Interviewer: The target is LivG, the ATP-binding protein of a bacterial high-affinity branched-chain amino acid ABC transporter.

Target sequence: MEKLMNDILLDVRGLSKHFGGILALNEVSFSLEKGSVTSLIGPNGAGKTTFINVVTGIHAPDSGEIHFQGEDLAGMEAHLVASKGIGRTFQLVELFSSLNVLENAMVGRHSESHSGMLSCGFSLPSARKEEKRIRDEAMESLIMVGLEKRAPDPISKLPLGERKLVGVARALTMKPRFLMLDEPAGGLAAHEIKNLVELIHQLVSKGLTILVVEHNMPFIMSLSEKVIVLNEGAKIAEGPPQEVRTNEKVIKAYLGEEV

Starting minibinder: MSERFLNLIKDLLEIIKEYKDNEKLKEAYDDVKKSIKENAEKGPDEVSKSLVKIVKKHIKKLGEDEDIEVAFKVYQLDDAVAYFIQALKLL

Predicted complex (target, then binder):
Amino acid sequence: MEKLMNDILLDVRGLSKHFGGILALNEVSFSLEKGSVTSLIGPNGAGKTTFINVVTGIHAPDSGEIHFQGEDLAGMEAHLVASKGIGRTFQLVELFSSLNVLENAMVGRHSESHSGMLSCGFSLPSARKEEKRIRDEAMESLIMVGLEKRAPDPISKLPLGERKLVGVARALTMKPRFLMLDEPAGGLAAHEIKNLVELIHQLVSKGLTILVVEHNMPFIMSLSEKVIVLNEGAKIAEGPPQEVRTNEKVIKAYLGEEV
Amino acid sequence: MSERFLNLIKDLLEIIKEYKDNEKLKEAYDDVKKSIKENAEKGPDEVSKSLVKIVKKHIKKLGEDEDIEVAFKVYQLDDAVAYFIQALKLL
Repeated sequence: MEKLMNDILLDVRGLSKHFGGILALNEVSFSLEKGSVTSLIGPNGAGKTTFINVVTGIHAPDSGEIHFQGEDLAGMEAHLVASKGIGRTFQLVELFSSLNVLENAMVGRHSESHSGMLSCGFSLPSARKEEKRIRDEAMESLIMVGLEKRAPDPISKLPLGERKLVGVARALTMKPRFLMLDEPAGGLAAHEIKNLVELIHQLVSKGLTILVVEHNMPFIMSLSEKVIVLNEGAKIAEGPPQEVRTNEKVIKAYLGEEV
Repeated sequence: MSERFLNLIKDLLEIIKEYKDNEKLKEAYDDVKKSIKENAEKGPDEVSKSLVKIVKKHIKKLGEDEDIEVAFKVYQLDDAVAYFIQALKLL
């Protein structure tokens, strides 16, 4: 079913990126609809992490455009991209063991720490008033991931699946419109993956648009409405999970790698 | 210096501990560790200022490195330091 174009949240056009002589992204184009779950998959080295880093402003693309809510963000600095409503998690959750769950979520409210320590934003509220606001927002994020009762707990008491959800809550404290999850199912048991899938759908029902970067085809079959496949920096397939799974280019790309 | 401050320093060093085993990232690890040794007694603000400078230095050096994993890890250092600085405000 074709959707109206005004429902497009992210429109990536001809996106390319080199690292030295290595072409990490090669004219990648696709769009994401508002309120959708899309999976970005591919073999190792396919360009998935490079894509996240370029969209979030960590790396500037060599060419192409990244239209988010109608504004081209290509080459924009990471803190400005975040202020436009793009958030992400990292593949490995790096939590501070000496902080409790709530405090780990609170550290997600950094404003100018990418390549810069301070911004004009830090001069506005009193330190105590700003801390209360950050604490309230972190608690809201924990509620969104179902961890509010864990707020006072040390991180050491959490199984891996809950630690990953703390990482998601940390990313949510900036109230993104678009969230990229980097291999969120890695290392999880089957029941934890099921809970993660249900959570992702709940977040989307509350208005989030989510891109899930994964390697594992079976877990994305029930997760996403659309799957995008990268191989050697280029998009080789896009469509519903059932069509992508049987795509010969996709099958061939994964046969060149142990899955 | 407070116990919580010491513990956050240990957490940061644990987060980046594998950098010491990479030939290109080892200098960044050593710079962070040296900065902490030199500035911890002066307080969290001086540690934060020093770490921001170190991150900027290594992003400039390694952020476009031809080894893509090195380029990604130096930006992971940026995020780790950013979270650390925000965590210091909880003290």

Designer: Every structure and outcome here is a computational prediction, and none comes from an assay.

Interviewer: How does K56E+D78S affect the binder's affinity for the target?

Designer: It has no discernible effect on predicted affinity. Both positions are in the binder's helices. K56 only grazes target S115, whereas E56 rests against target H114. Meanwhile, the shorter S78 gives up most of the aspartate's contact with H114 and its hydrogen bond to the S115 backbone. Gains and losses may cancel, and the starting design remains the parent.

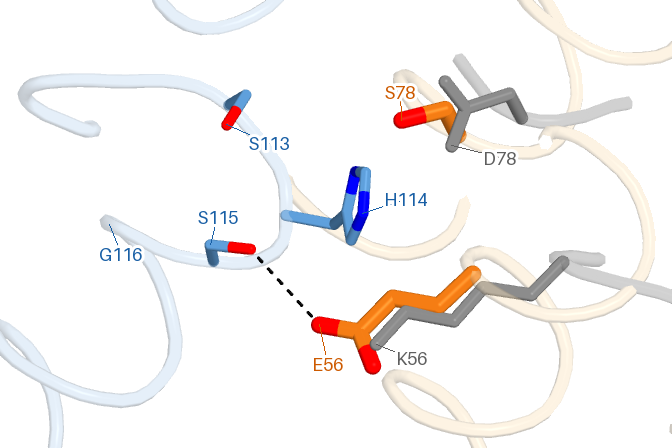
K56E+D78S near target H114 and S115, with old side chains gray, new ones orange and target residues blue. Throughout, dashed lines are the polar contacts of just the one model drawn; the text goes by what most predictions agree on, which may be fewer bonds.

Interviewer: Would D65L strengthen the binder's grip?

Designer: No, modelled binding stays roughly where it was. This loop aspartate only brushes target F19, and leucine finds no lasting contact, so there seems little to gain or lose. The parent stays.

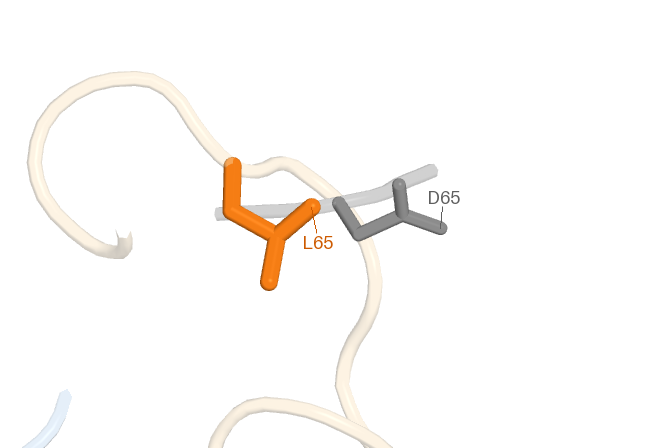
D65L, with no target residue near enough to draw.

Interviewer: Does Q86G help or hurt?

Designer: It helps, according to the prediction. In helix 4, glutamine lies against target V107 and R109 and hydrogen-bonds to the R109 backbone. Glycine hardly touches the target, but binder K89 now meets target H110 and bonds to its backbone, while binder L90 reaches target L99. Removing the side chain may let the end of the helix settle closer. This mutant becomes the parent.

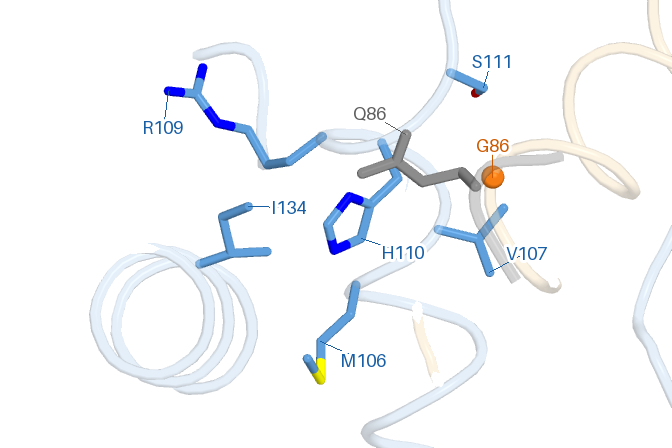
Q86G beside target V107, R109, H110 and S111.

Interviewer: Does the Y83F mutant hold on more tightly?

Designer: Seemingly not; its predicted grip stays similar. Phenylalanine keeps this helix 4 tyrosine's contacts with target F96, V107 and R170, and adds target F90, G108 and R109. The hydroxyl appears dispensable, but the parent keeps its tyrosine.

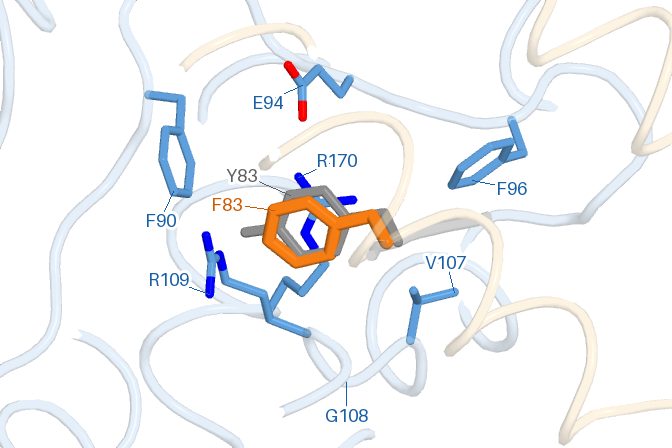
Y83F among target F90, F96, V107 and R170.

Interviewer: Is N7D+Y75H a poorer binder than the parent?

Designer: No, it is predicted to be a better one. In helix 1, aspartate sits against target S98 just as asparagine does. In helix 4, histidine retains the tyrosine's contacts with target I58 and H59 but loses its hydrogen bond to the I58 backbone. Binder E64 also gains a hydrogen bond to target H59. The smaller ring may fit more comfortably, though the credit cannot be divided. Both substitutions carry forward.

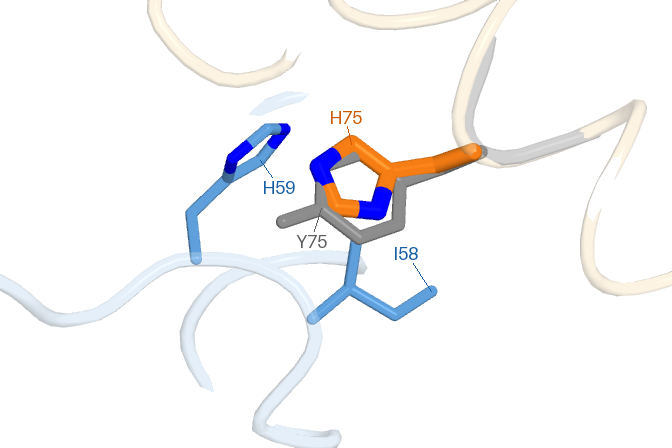
Y75H next to target I58 and H59.

Interviewer: For binding, is A82H an upgrade or a downgrade?

Designer: Neither; it is a sideways move in the model. Alanine, on helix 4, skims target S111 and H114, and histidine only skims S111. The extra bulk finds no real partner, and the parent is unchanged.

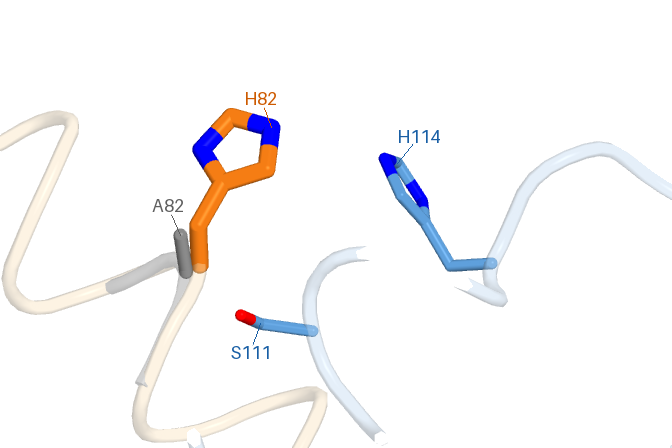
A82H near target S111 and H114.

Interviewer: What does V52D do to affinity?

Designer: Nothing discernible is predicted. In this parent, neither valine nor aspartate at this helix 3 position keeps a steady contact with the target, which probably explains why the charge is tolerated. Valine stays.

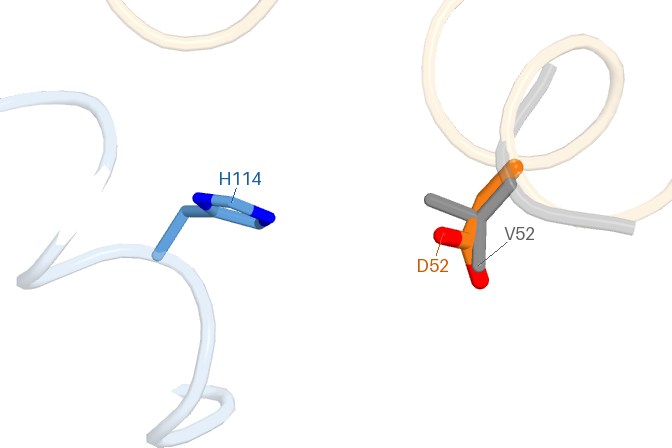
V52D with target H114.

Interviewer: Would E64L+A82V+F84M strengthen the grip?

Designer: No, it greatly weakens the predicted grip. The loop residue E64 forms a salt bridge with target K17 and a hydrogen bond with target H59. Leucine can make neither, and instead has a backbone-to-backbone bond with target G20. On helix 4, V82 rests on target S111, and M84 replaces an aromatic ring against target F96 with a flexible chain. The lost charge pair or the lost ring could be responsible. None of these substitutions is kept.

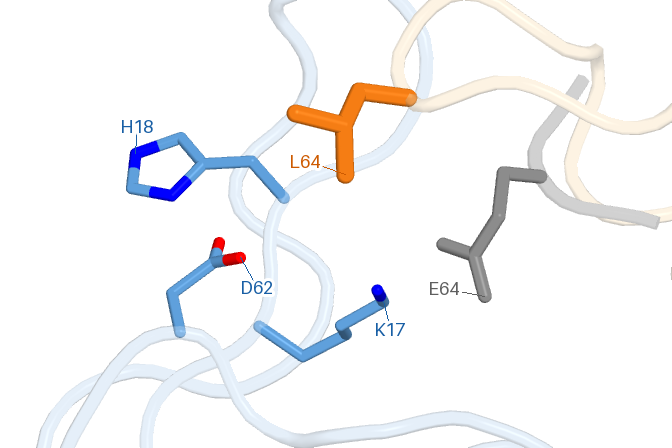
E64L near target K17, H18 and D62, with the old binder laid onto the new pose.

Interviewer: Does I68V+Y83L help or hurt?

Designer: It hurts predicted binding. Isoleucine, early in helix 4, spans target F19 and I22, while the shorter valine reaches only F19. L83 still touches target F96, V107 and R170, but trades target F90 for E94. Both substitutions shrink a side chain facing hydrophobic groups, so poorer filling is a plausible cause. The parent stands.

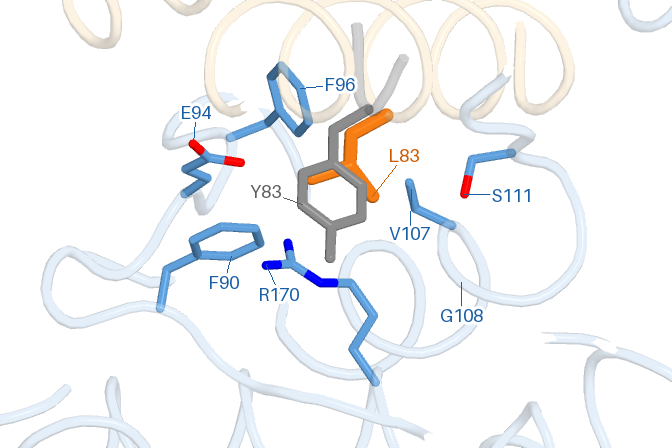
Y83L among target F90, E94, F96, V107 and R170.

Interviewer: On the current parent, does Y83F hold on more tightly?

Designer: Apparently not; the computed grip is again similar. Phenylalanine preserves the tyrosine's contacts and adds target E94 and L118. Either aromatic ring seems to serve, and a longer list of neighbors need not mean a better fit. Tyrosine remains.

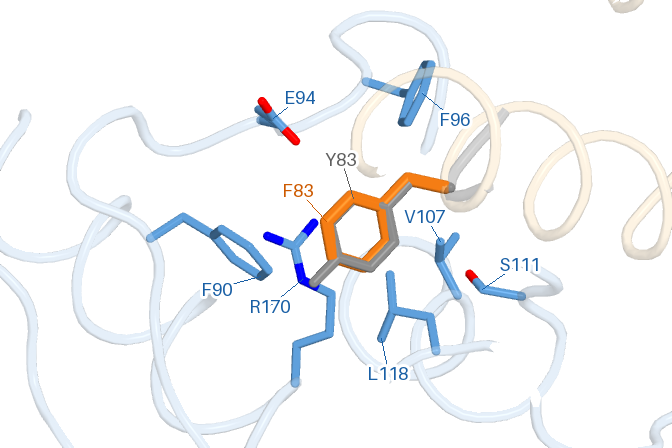
Y83F with target F90, E94, F96, V107, L118 and R170.

Interviewer: Is the F72N mutant a poorer binder than the parent?

Designer: No, it is predicted to be equivalent. This helix 4 phenylalanine lies on target T49 and T50, whereas asparagine hydrogen-bonds to target N53 and H59. The surroundings are fairly polar, so the new bonds may make up for the lost ring. The parent does not change.

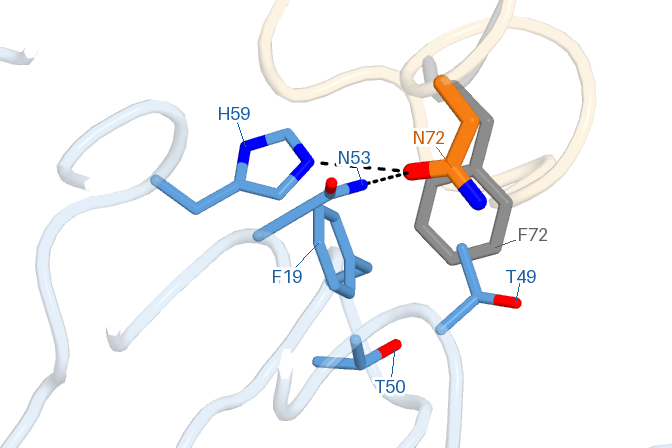
F72N near target T49, T50, N53 and H59.

Interviewer: Is L8M+D45Y an upgrade or a downgrade?

Designer: A predicted downgrade. Leucine in helix 1 nestles against target F96 and L99, which methionine only grazes, and neighboring binder D7 loses touch with target S98. Position 45, in helix 3, has no steady target contact with either residue. That points toward loosened packing at position 8, although an indirect effect of the tyrosine is possible. Both are dropped.

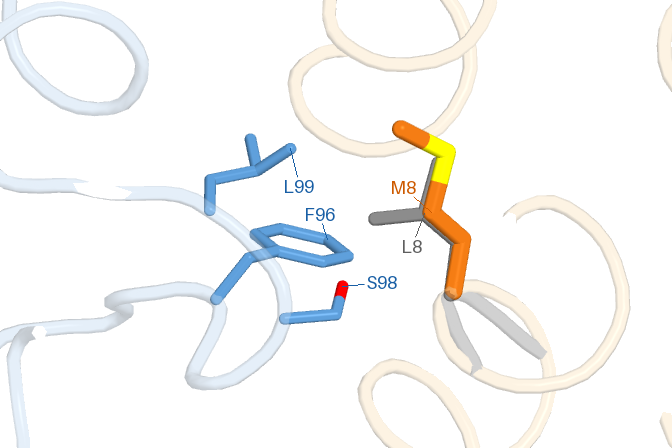
L8M beside target F96, S98 and L99.

Interviewer: How does L8Y+H75V affect affinity?

Designer: Predicted affinity falls sharply. Y8 touches target S98 and L99 but loses the leucine's contact with target F96. V75 keeps target I58 and exchanges target H59 for F90. As with methionine, replacing L8 goes with poorer contact at F96, suggesting that leucine's shape suits this spot, but the valine may share the blame. The parent is retained.

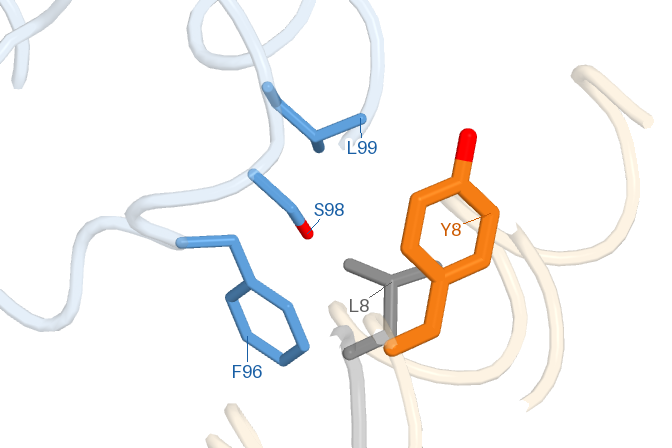
L8Y against target F96, S98 and L99.

Interviewer: Would D11P+I15N make the grip stronger?

Designer: No, the modelled grip is far weaker. D11 hydrogen-bonds to the backbone of target S97 and S98, and to the S98 side chain. Proline loses these bonds and tends to disrupt a helix. N15 bonds to the backbone of target E94 but gives up the isoleucine's contact with target F96.

The binder also shifts position. Its R4 loses a salt bridge to target E103, its F84 leaves target F96, and its E14 approaches the like-charged target E94. Helix 1 appears to have lost its anchoring, and neither substitution carries forward.

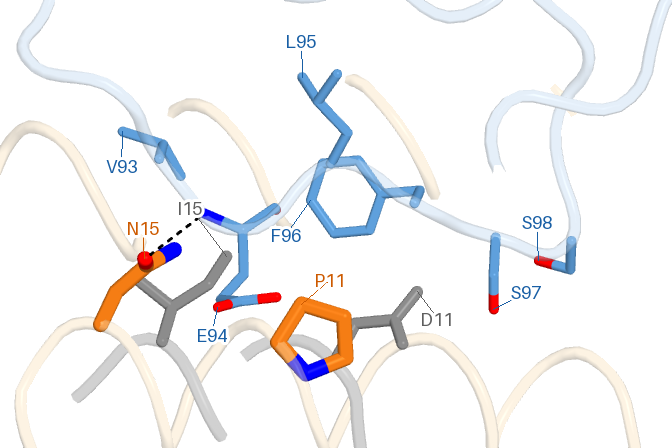
D11P+I15N along target E94, F96, S97 and S98.

Interviewer: Does D65E+F72Y help or hurt?

Designer: The prediction is that it hurts. E65, like the aspartate, only brushes target F19. Y72 leaves target T50, reaches target F90 and hydrogen-bonds to target D182 and the Q91 backbone. However, binder I68 loses target I22 and binder A71 loses target F19. The longer tyrosine may win its bonds at the expense of packing along helix 4, though it is not tested alone. The parent stays.

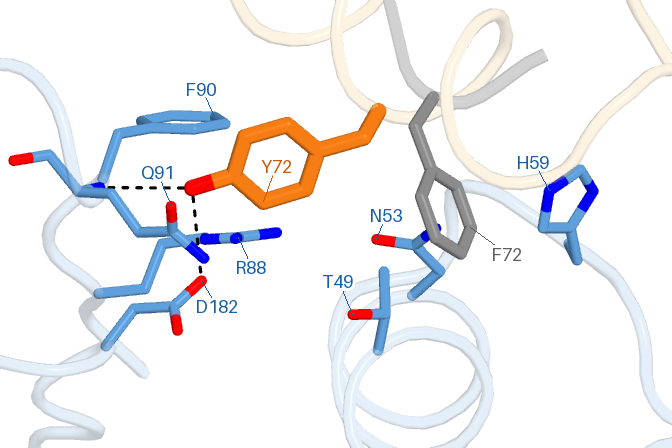
F72Y with target T49, F90, Q91 and D182.

Interviewer: Does F72H+D79I+L90F hold the target more tightly?

Designer: Seemingly yes, its predicted hold is tighter. All these positions are on helix 4. H72 keeps the phenylalanine's contacts with target T49 and T50, adds target H59 and hydrogen-bonds to T50. I79 puts a hydrophobic side chain against target F90 in place of a charged one. Binder F90 meets the same target residues as the leucine, L99, E103, M106 and H110, with a larger surface. The backbone of binder G86 also gains a bond to target H110. Each substitution is chemically plausible, but none can be singled out. This is the new parent.

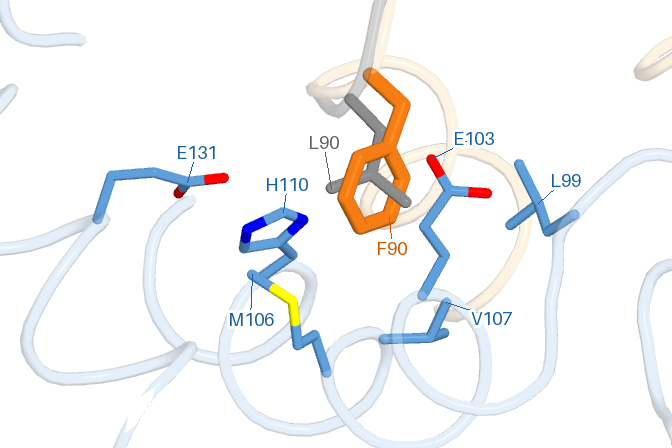
L90F among target L99, E103, M106 and H110.

Interviewer: Is D11E+E64Q a poorer binder than that parent?

Designer: Yes, it is expected to be poorer. E11 preserves the aspartate's hydrogen bonds to target S97 and S98 but no longer packs against S98. Q64 reduces the salt bridge with target K17 to a hydrogen bond. Either the extra length or the missing charge could matter, and neither substitution is kept.

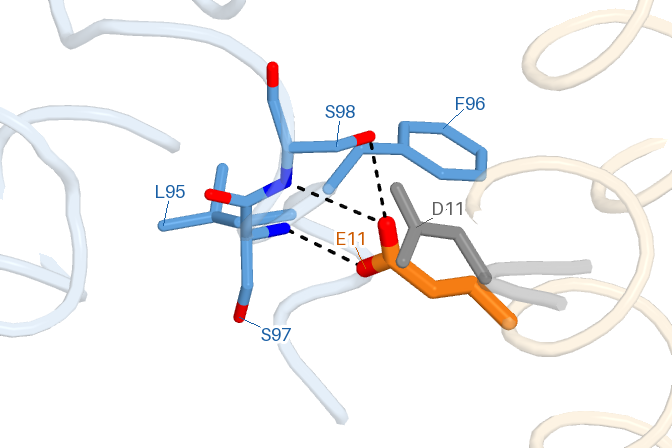
D11E beside target F96, S97 and S98.

Interviewer: Which design is best overall?

Designer: The one carrying N7D+F72H+Y75H+D79I+Q86G+L90F. It is predicted to bind far better than the start, and its interface is modelled with confidence.

Final sequence: MSERFLDLIKDLLEIIKEYKDNEKLKEAYDDVKKSIKENAEKGPDEVSKSLVKIVKKHIKKLGEDEDIEVAHKVHQLDIAVAYFIGALKFL

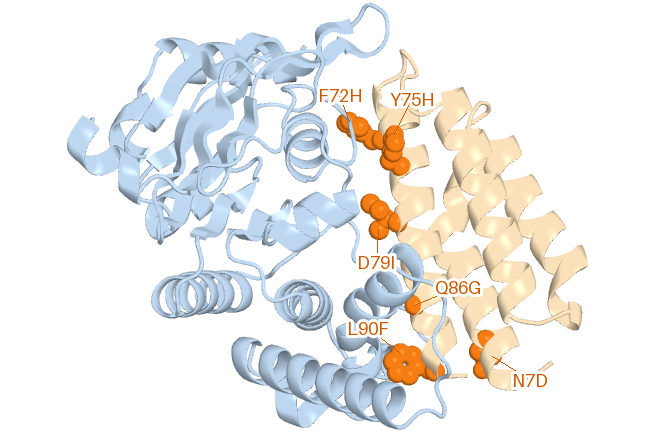
The final complex, with the target pale blue, the binder pale orange and side chains that differ from the start shown as orange spheres.

Interviewer: What does this target want from a binder?

Designer: The predictions favor hydrophobic cover for target F96, supplied by binder L8, I15, F84 and an aromatic residue at 83, either tyrosine or phenylalanine. Around that, they favor a short acid at binder position 11 for the target's S97–S98 loop, and salt bridges from binder R4 to target E103 and binder E64 to target K17.

Along helix 4, the favored design has isoleucine at 68 for target F19 and I22, histidine at 72 for target T49 and T50, and histidine at 75 for target I58 and H59. Isoleucine at 79 meets target F90, and phenylalanine at 90 meets target L99 and M106. Glycine at 86 is the only gain traced to a single substitution, apparently by making room near target H110.

The predictions disfavor mutants that replace binder L8 or D11, remove the charge at 64, shrink 68 and 83 together, or put tyrosine at 72. Those all involve several substitutions, so the individual causes remain inferences. Lone substitutions at the peripheral binder positions 52, 65 and 82 bring no predicted gain.